Fitting a helical minibinder to the loops of a bacterial phosphatase

A surface that mixes charges with greasy side chains poses an awkward chemical problem. A binder must cover the nonpolar groups while offering partners to the polar ones that lose their water. The site considered here, on a bacterial protein tyrosine phosphatase, was such a surface, built mostly from loops. All structures and outcomes below were computed, and none was measured.

The target sequence: MYPYTIHLPDLKTEKITLGNKCRLKNFYRIGDGVYRSDQPSAACFRELEKFGMREILNLRCYHTDTKEAQGTSLILHHLPTRATLLRLDDLVTAMQIIRDRKGPLLFHCWHGSDRTGAVAAMYRMVFQHVPKQHAIDEMVEGIFGFHMIFDNIIDTIDEADIEHIRQELF

The starting minibinder, 82 residues long: HFEEVISSPRFQEEARQILARLMKRAAPLIDRFGKWLTAKAKREGMSEERAQAIFADNVGHLMPEVGEEFMADAKKLYLRLR

In silico complex, binder last:
Amino acid sequence: MYPYTIHLPDLKTEKITLGNKCRLKNFYRIGDGVYRSDQPSAACFRELEKFGMREILNLRCYHTDTKEAQGTSLILHHLPTRATLLRLDDLVTAMQIIRDRKGPLLFHCWHGSDRTGAVAAMYRMVFQHVPKQHAIDEMVEGIFGFHMIFDNIIDTIDEADIEHIRQELF
Amino acid sequence: HFEEVISSPRFQEEARQILARLMKRAAPLIDRFGKWLTAKAKREGMSEERAQAIFADNVGHLMPEVGEEFMADAKKLYLRLR
């Protein structure tokens, strides 16, 4: 059960706008070459490529980006996850994909809030050494629209041994 | 034929089992969220209208996830039984 929030300093986050042809919601840069968003449309994938995006990590279980990204040179990763049953192994796999990226990478789910929020929290902890309480606070109380009905996600992150994960990745 | 498979006792029983498994996973999430929201609403003096909006927003994001999973599992079942 997630405890009551405490006030914590905002983490490095830059809102990105791609112009009139693509109106991605929840589109932010959260690290060097690391981005998060909701589900891009076909037009958005073209604008993301023009922007300089190289890799896409799709977290949706039952939707692939293959059709929408047709005609782009984007590298497509598909890691099927469910917001109701997000597992630590899924988050570790996402960290491996981010670690091994060859250029700017965007990860997304359906709304860019819950599964995407979990991956972002792990990224903060694993790559940016953000303390766990701060990363969870950003996920839950930040600007990204996390839904507390998916508090199973908080449990998964809270139970993770971040130091062990970092040792296995690096 | 599609109608013959989906009307069969085997499909109907297994589809019921899919739904039961999905609701067994979803129901605790709804229950915990309702308790959390009730406590938050009392602690913060939240209006009934605001609490109802928060509840609807969260359930409105959970139920499409359940439905998408049901449809995917039902499709696999259909393909297995056709």

The binder met the site with its second and third helices. Each round made one or more swaps in the binder, always starting from the running best and being judged against it.

Round 1 made the swap K75->H in helix 3, where the lysine had no lasting contact with the target. The binder bearing it was predicted to stick better than the starting design, and it became the running best. H75 lay against the target's Y62. The binder's E69 left that tyrosine and hydrogen-bonded to target T84, and both it and its neighbour E68 reached target C61. A ring probably made a better partner for the tyrosine than a flexible lysine did.

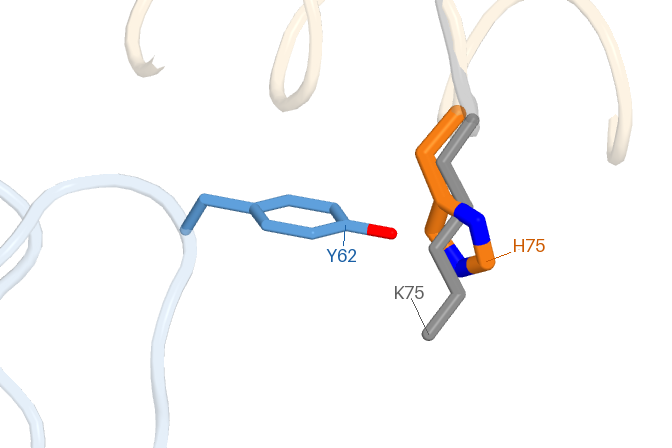
K75->H beside target Y62, with the old binder overlaid on the new pose, the old side chain in gray, the new in orange and the target in blue. Only one of the repeated predictions is pictured each time, with dashes for its possible hydrogen bonds; the text follows the consensus of the predictions, so the two can differ.

Round 2 tried F33->M + M71->R. F33, in helix 2, rested on the target's M148 and I149, and M71, in helix 3, on its Y62. With both swaps in place, the binder was predicted to hold far more loosely. M33 kept the same partners, but R71 found none, and the binder's E68 and E69 lost target C61. Trading nonpolar cover of the tyrosine for a charge may have hurt, though the loss of the phenylalanine ring could also have mattered.

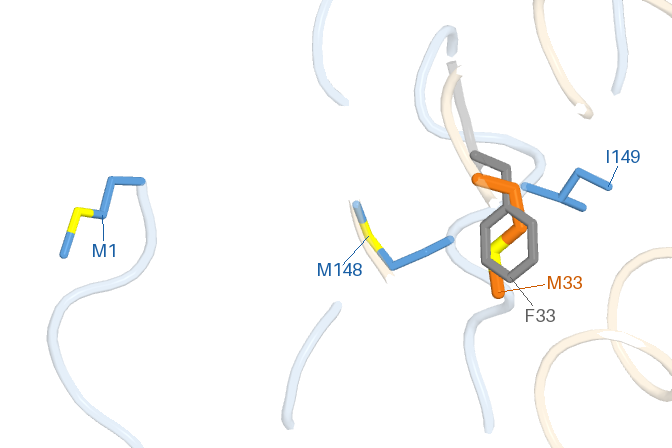
F33->M with target M1, M148 and I149.

Round 3 tried E65->D + A72->S, both in helix 3. E65 touched the target's A83 and F150 and formed a salt bridge with its R115, while A72 sat against target C61 and Y62. For this pair, the model expected binding to fall steeply. D65 only grazed the target, and S72 kept just the tyrosine. Aspartate was probably too short and serine perhaps too polar, but their effects could not be separated.

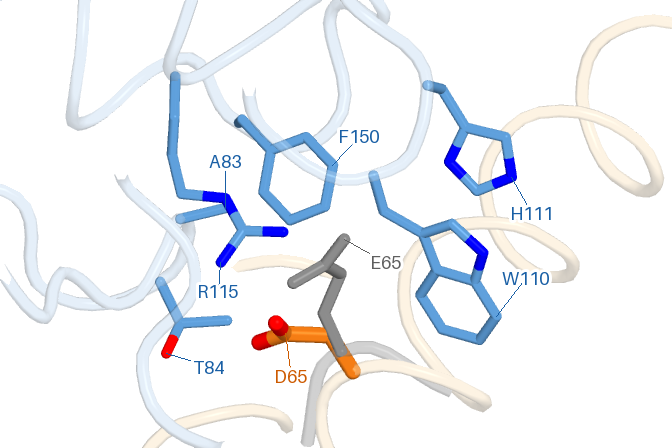
E65->D among target residues including A83, R115 and F150.

Round 4 made R25->Y in helix 2. The arginine lay along the target's T84 and L85 and hydrogen-bonded to that threonine, despite the nearby positive charge of target R82. In the prediction, this binder badly underperformed the running best. Y25 kept the threonine contacts but lost the leucine, and the binder's L29 parted from target N152. A rigid ring apparently could not follow the loop as arginine did, even though it removed a possible repulsion.

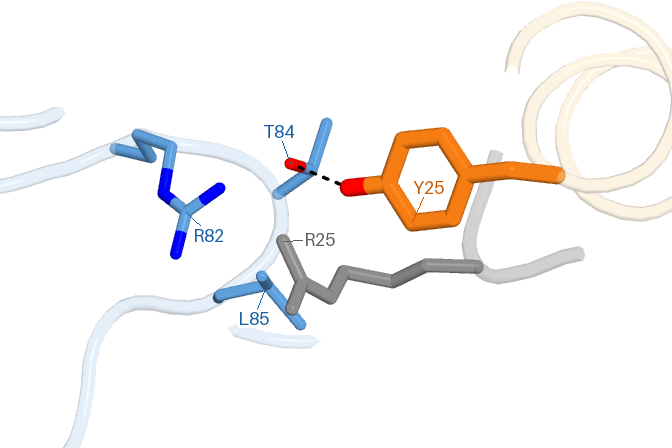
R25->Y with target R82, T84 and L85.

In round 5 the binder was changed by E69->D, at a helix 3 glutamate that touched the target's C61, R82 and T84 and hydrogen-bonded to the last. What followed for predicted binding was little net effect, and the running best stood. D69 retained the arginine contact and the hydrogen bond, which suggested that glutamate's extra reach was dispensable here.

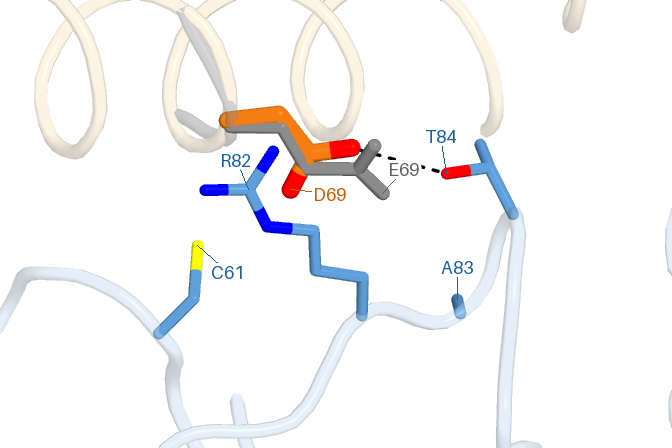
E69->D with target C61, R82, A83 and T84.

Round 6 combined K40->Q + D73->E. K40, in helix 2, had no regular partner on the target, whereas D73, in helix 3, formed a salt bridge with target R82. From what the model said, the pair likely diminished binding greatly. Neither new residue engaged the target, and the bridge from binder E65 to target R115 also went. The longer acid may have misplaced its charge, although neither swap was tested alone.

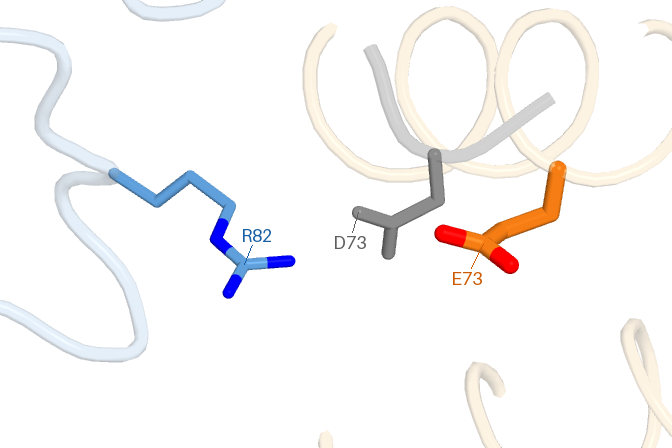
D73->E with target R82.

Round 7 tried R32->Y + V66->S. R32, in helix 2, paired with the target's acidic D151, and V66, in helix 3, just brushed target T84. This binder was predicted to stick far worse than the running best. It could not be placed reliably on the target, so there were no new contacts to interpret. Tyrosine's inability to form the salt bridge was one possible cause.

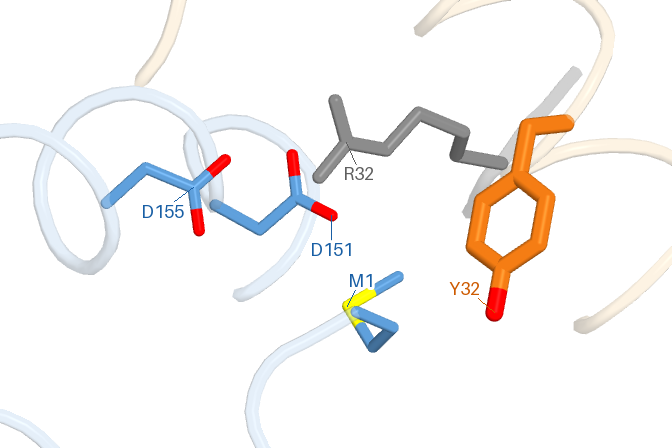
R32->Y, overlaid on the earlier design's pose, with target M1, D151 and D155.

Round 8 tried R25->N + R43->I in helix 2. R25 held the target's T84 and L85, while R43 made no persistent contact. Once these swaps were made, the modelled grip became much looser. Neither replacement settled against the target, and binder E69 lost target C61. Asparagine was plausibly too short to reach the loop.

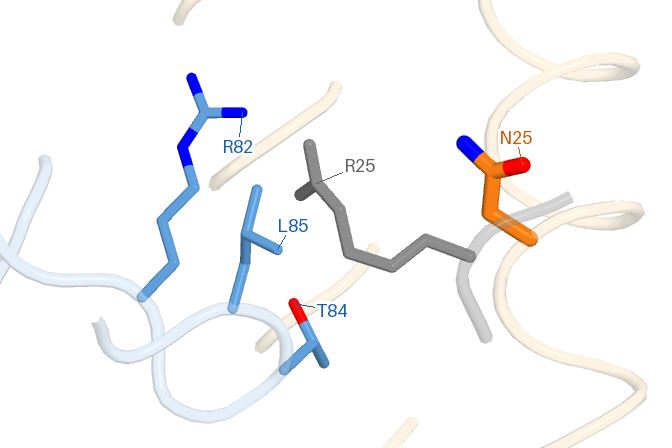
R25->N with target R82, T84 and L85.

Round 9 made W36->M in helix 2, where tryptophan leaned on the target's M1 and M148. For this swap, the model expected binding roughly to hold, and the tryptophan stayed. M36 only skimmed target M148, so the large ring's contacts seemed to contribute little.

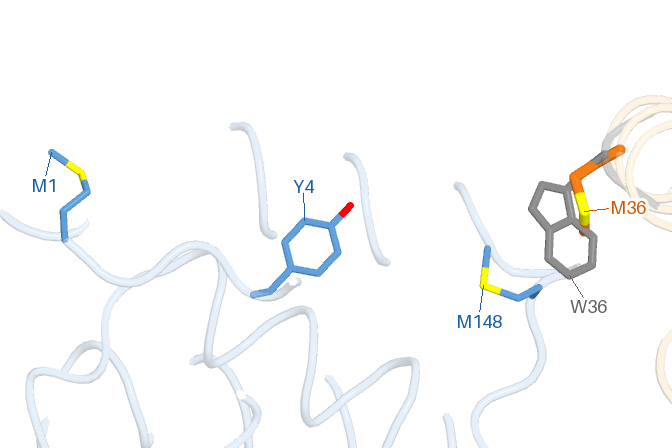
W36->M with target M1, Y4 and M148.

Round 10 made E68->D in helix 3. The glutamate formed salt bridges with the target's R60 and R115 and lay against its C61, Y62 and W110. The variant underperformed the running best in predicted binding. D68 kept only the tyrosine contact. With one methylene fewer, the carboxylate presumably fell short of both arginines, a cost that the same shortening had not carried at binder position 69.

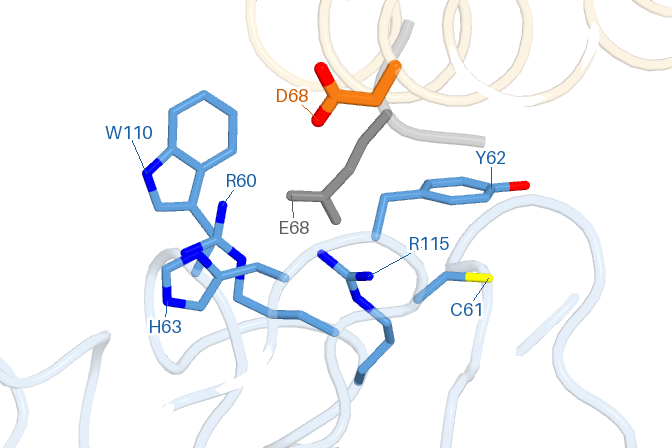
E68->D with target residues including R60, Y62, W110 and R115.

In round 11 the binder was changed by R25->K, again replacing the arginine that lay along target T84 and L85. The computed result was impaired binding. K25 lost the packing and the hydrogen bond, yet remained near the positive target R82. Arginine's value here therefore seemed to lie in its length and hydrogen-bonding head more than in its charge.

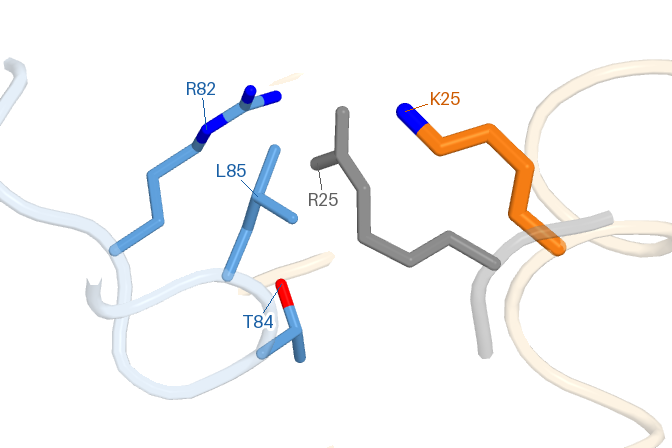
R25->K with target R82, T84 and L85.

Round 12 tried N58->Q + H75->F in helix 3. N58 touched the target's H147 and I149 and hydrogen-bonded to the backbone of its M148 and I149, while H75 lay on target Y62. According to the model, the pair likely weakened binding severely. Q58 preserved the asparagine's contacts, but F75 left the tyrosine, and binder H61, E65 and E68 each lost a contact. The missing histidine, or a helix shifted by the longer amide, could have been responsible.

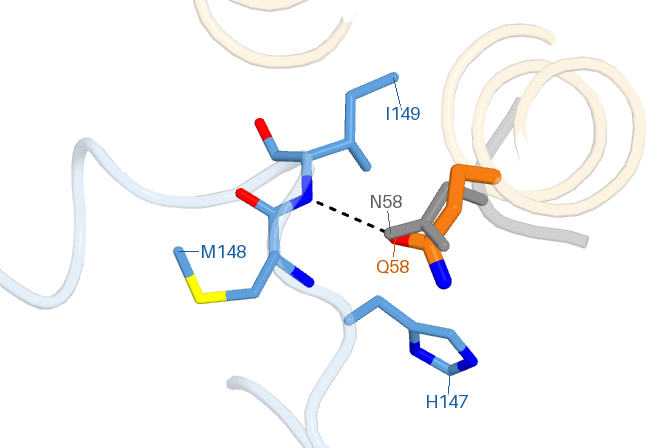
N58->Q with target H147, M148 and I149.

Round 13 tried R32->N + N58->D, replacing the partner of target D151 and the amide bonded to the backbone of target M148 and I149. The binder bearing them was expected to stick much less well than the running best. D58 kept the old contacts, whereas N32 scarcely reached the aspartate. The lost salt bridge was a likely cost, and burying a new charge at position 58 may have added another.

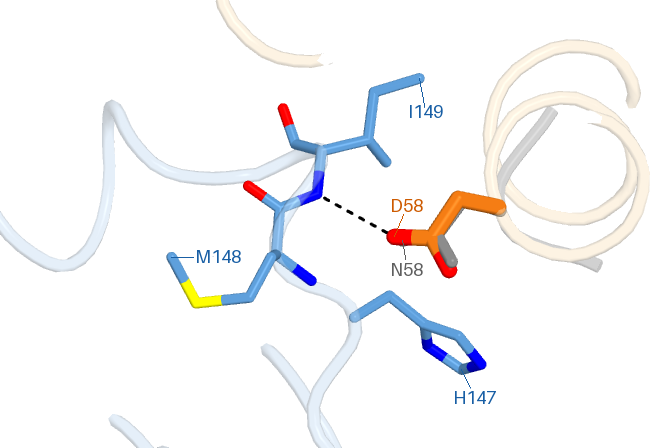
N58->D with target H147, M148 and I149.

Round 14 tried R32->H + A72->I, at the arginine bridging to target D151 and the alanine tucked against target C61 and Y62. Once both were introduced, the binder was computed to bind far more loosely. H32 hardly touched the aspartate, and I72 met only the tyrosine. Binder E68 and E69 also came away from the cysteine. Isoleucine may have propped helix 3 off the loop, compounding the loss of the bridge.

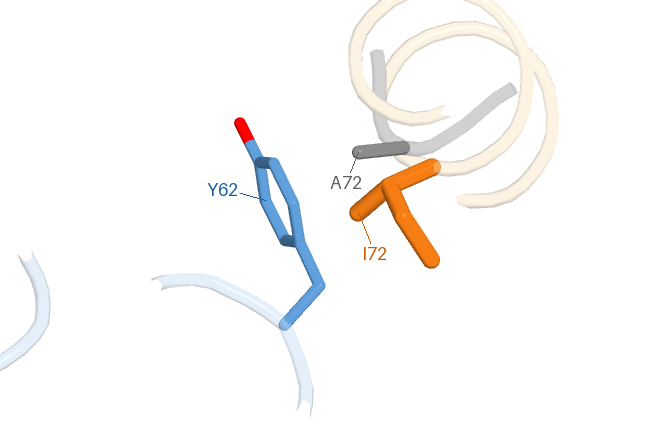
A72->I beside target Y62, with the old binder overlaid on the new pose.

Round 15 tried E69->L + M71->W in helix 3. E69 contacted the target's C61, R82 and T84, and M71 its Y62. For these swaps, the model expected binding to drop sharply. L69 kept only the arginine, W71 made no stable contact, and binder E65 lost its bridge to target R115. Leucine could not supply the hydrogen bond to the threonine, and tryptophan may have been too bulky, so either might have explained the drop.

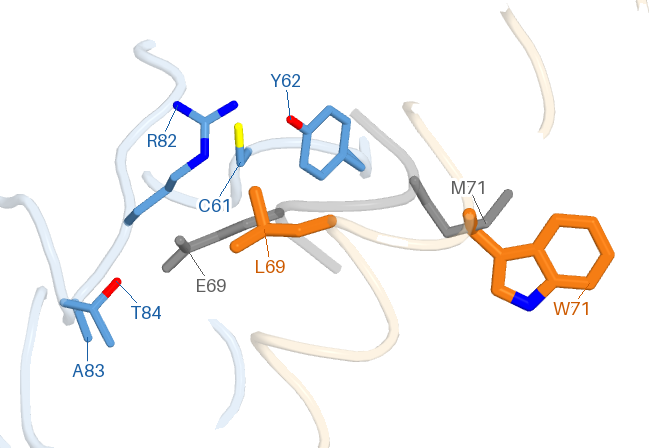
E69->L + M71->W with target C61, Y62, R82, A83 and T84.

Round 16 tried P64->Q + E65->M in helix 3. P64 rested on the target's W110, while E65 touched its A83 and F150 and bridged to its R115. This binder outperformed the running best in the prediction and replaced it. Q64 hydrogen-bonded to target H111, and M65 nestled among target A83, W110 and F150, although the bridge was gone and binder E68 lost target Y62. Methionine probably suited those nonpolar neighbours, and removing proline may have eased the helix, but the credit belonged to the pair.

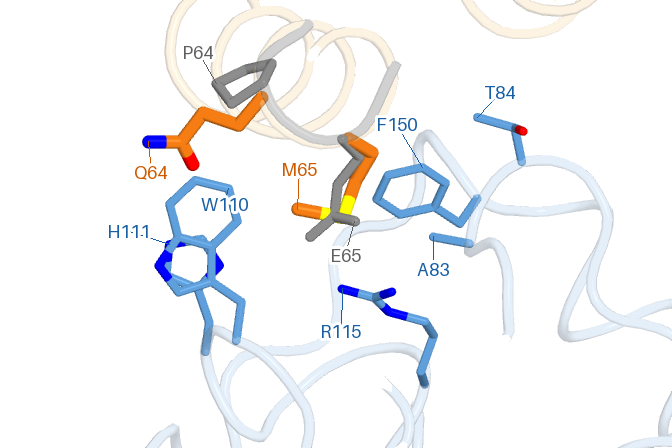
P64->Q + E65->M with target residues including A83, W110, H111, R115 and F150.

In round 17 the binder was changed by L29->R + E48->P. L29, in helix 2, touched the target's T84 and N152, while E48, in helix 3, had no consistent partner there. The predicted consequence was essentially no change, and the pair was not kept. R29 hydrogen-bonded to target N152 and to the backbone of target T84 and I149, but binder R25 lost its packing against target T84 and L85. Gains and losses may have cancelled.

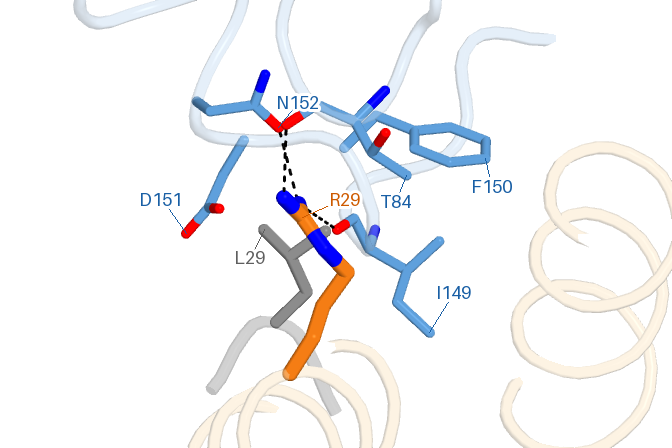
L29->R with target residues including T84, I149 and N152.

Round 18 made M65->L, at the methionine lying among target A83, W110 and F150. From what the model said, the swap likely had little effect on binding, and methionine was retained. L65 kept both aromatic partners but lost the alanine, while binder E68 gained packing against target R60. Either nonpolar side chain seemed adequate beside the two rings.

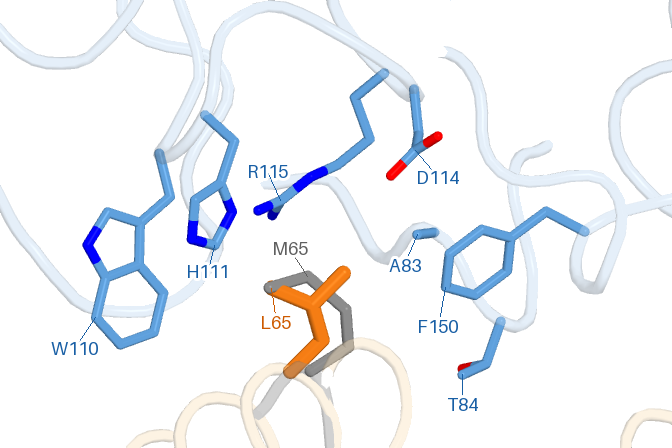
M65->L with target residues including A83, W110 and F150.

The best design overall came from round 16 and carried K75->H + P64->Q + E65->M. It was predicted to bind far better than the start, with a confidently modelled interface.

Its sequence: HFEEVISSPRFQEEARQILARLMKRAAPLIDRFGKWLTAKAKREGMSEERAQAIFADNVGHLMQMVGEEFMADAHKLYLRLR

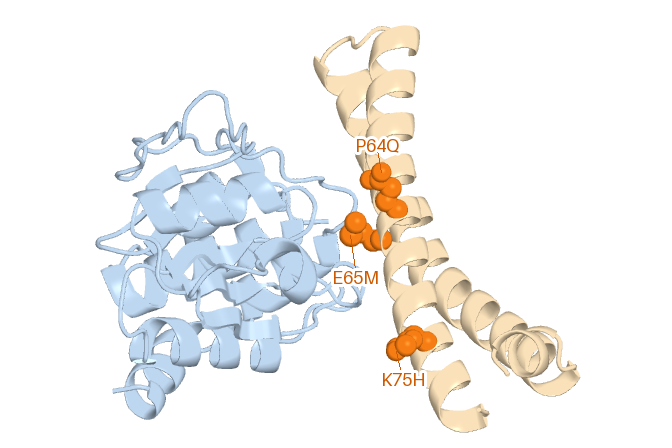
The whole final complex, with the target in pale blue, the binder in pale orange and the side chains that differ from the start as orange spheres.

On the binder's helix 2, the predictions favored arginine at 25, along target T84 and L85, and arginine at 32, opposite target D151, though the latter was only tested in paired swaps. Binder F33, N58 and L62 covered the target's loop from H147 to F150 with nonpolar packing and hydrogen bonds to its backbone. Position 36 accepted a smaller nonpolar residue.

Further along helix 3, the predictions favored glutamine at 64 together with methionine or leucine at 65, a full-length glutamate at 68 for target R60 and R115, and histidine at 75 against target Y62. Either acid served at 69. They argued against replacing binder R25, even with lysine, and against shortening binder E68. On the weaker evidence of paired swaps, they also disfavored a short acid at 65, a charged or bulky residue at 71, serine or isoleucine in place of the small alanine at 72, and a longer acid at 73. Keeping the same charge was often not enough when a side chain's reach and shape changed.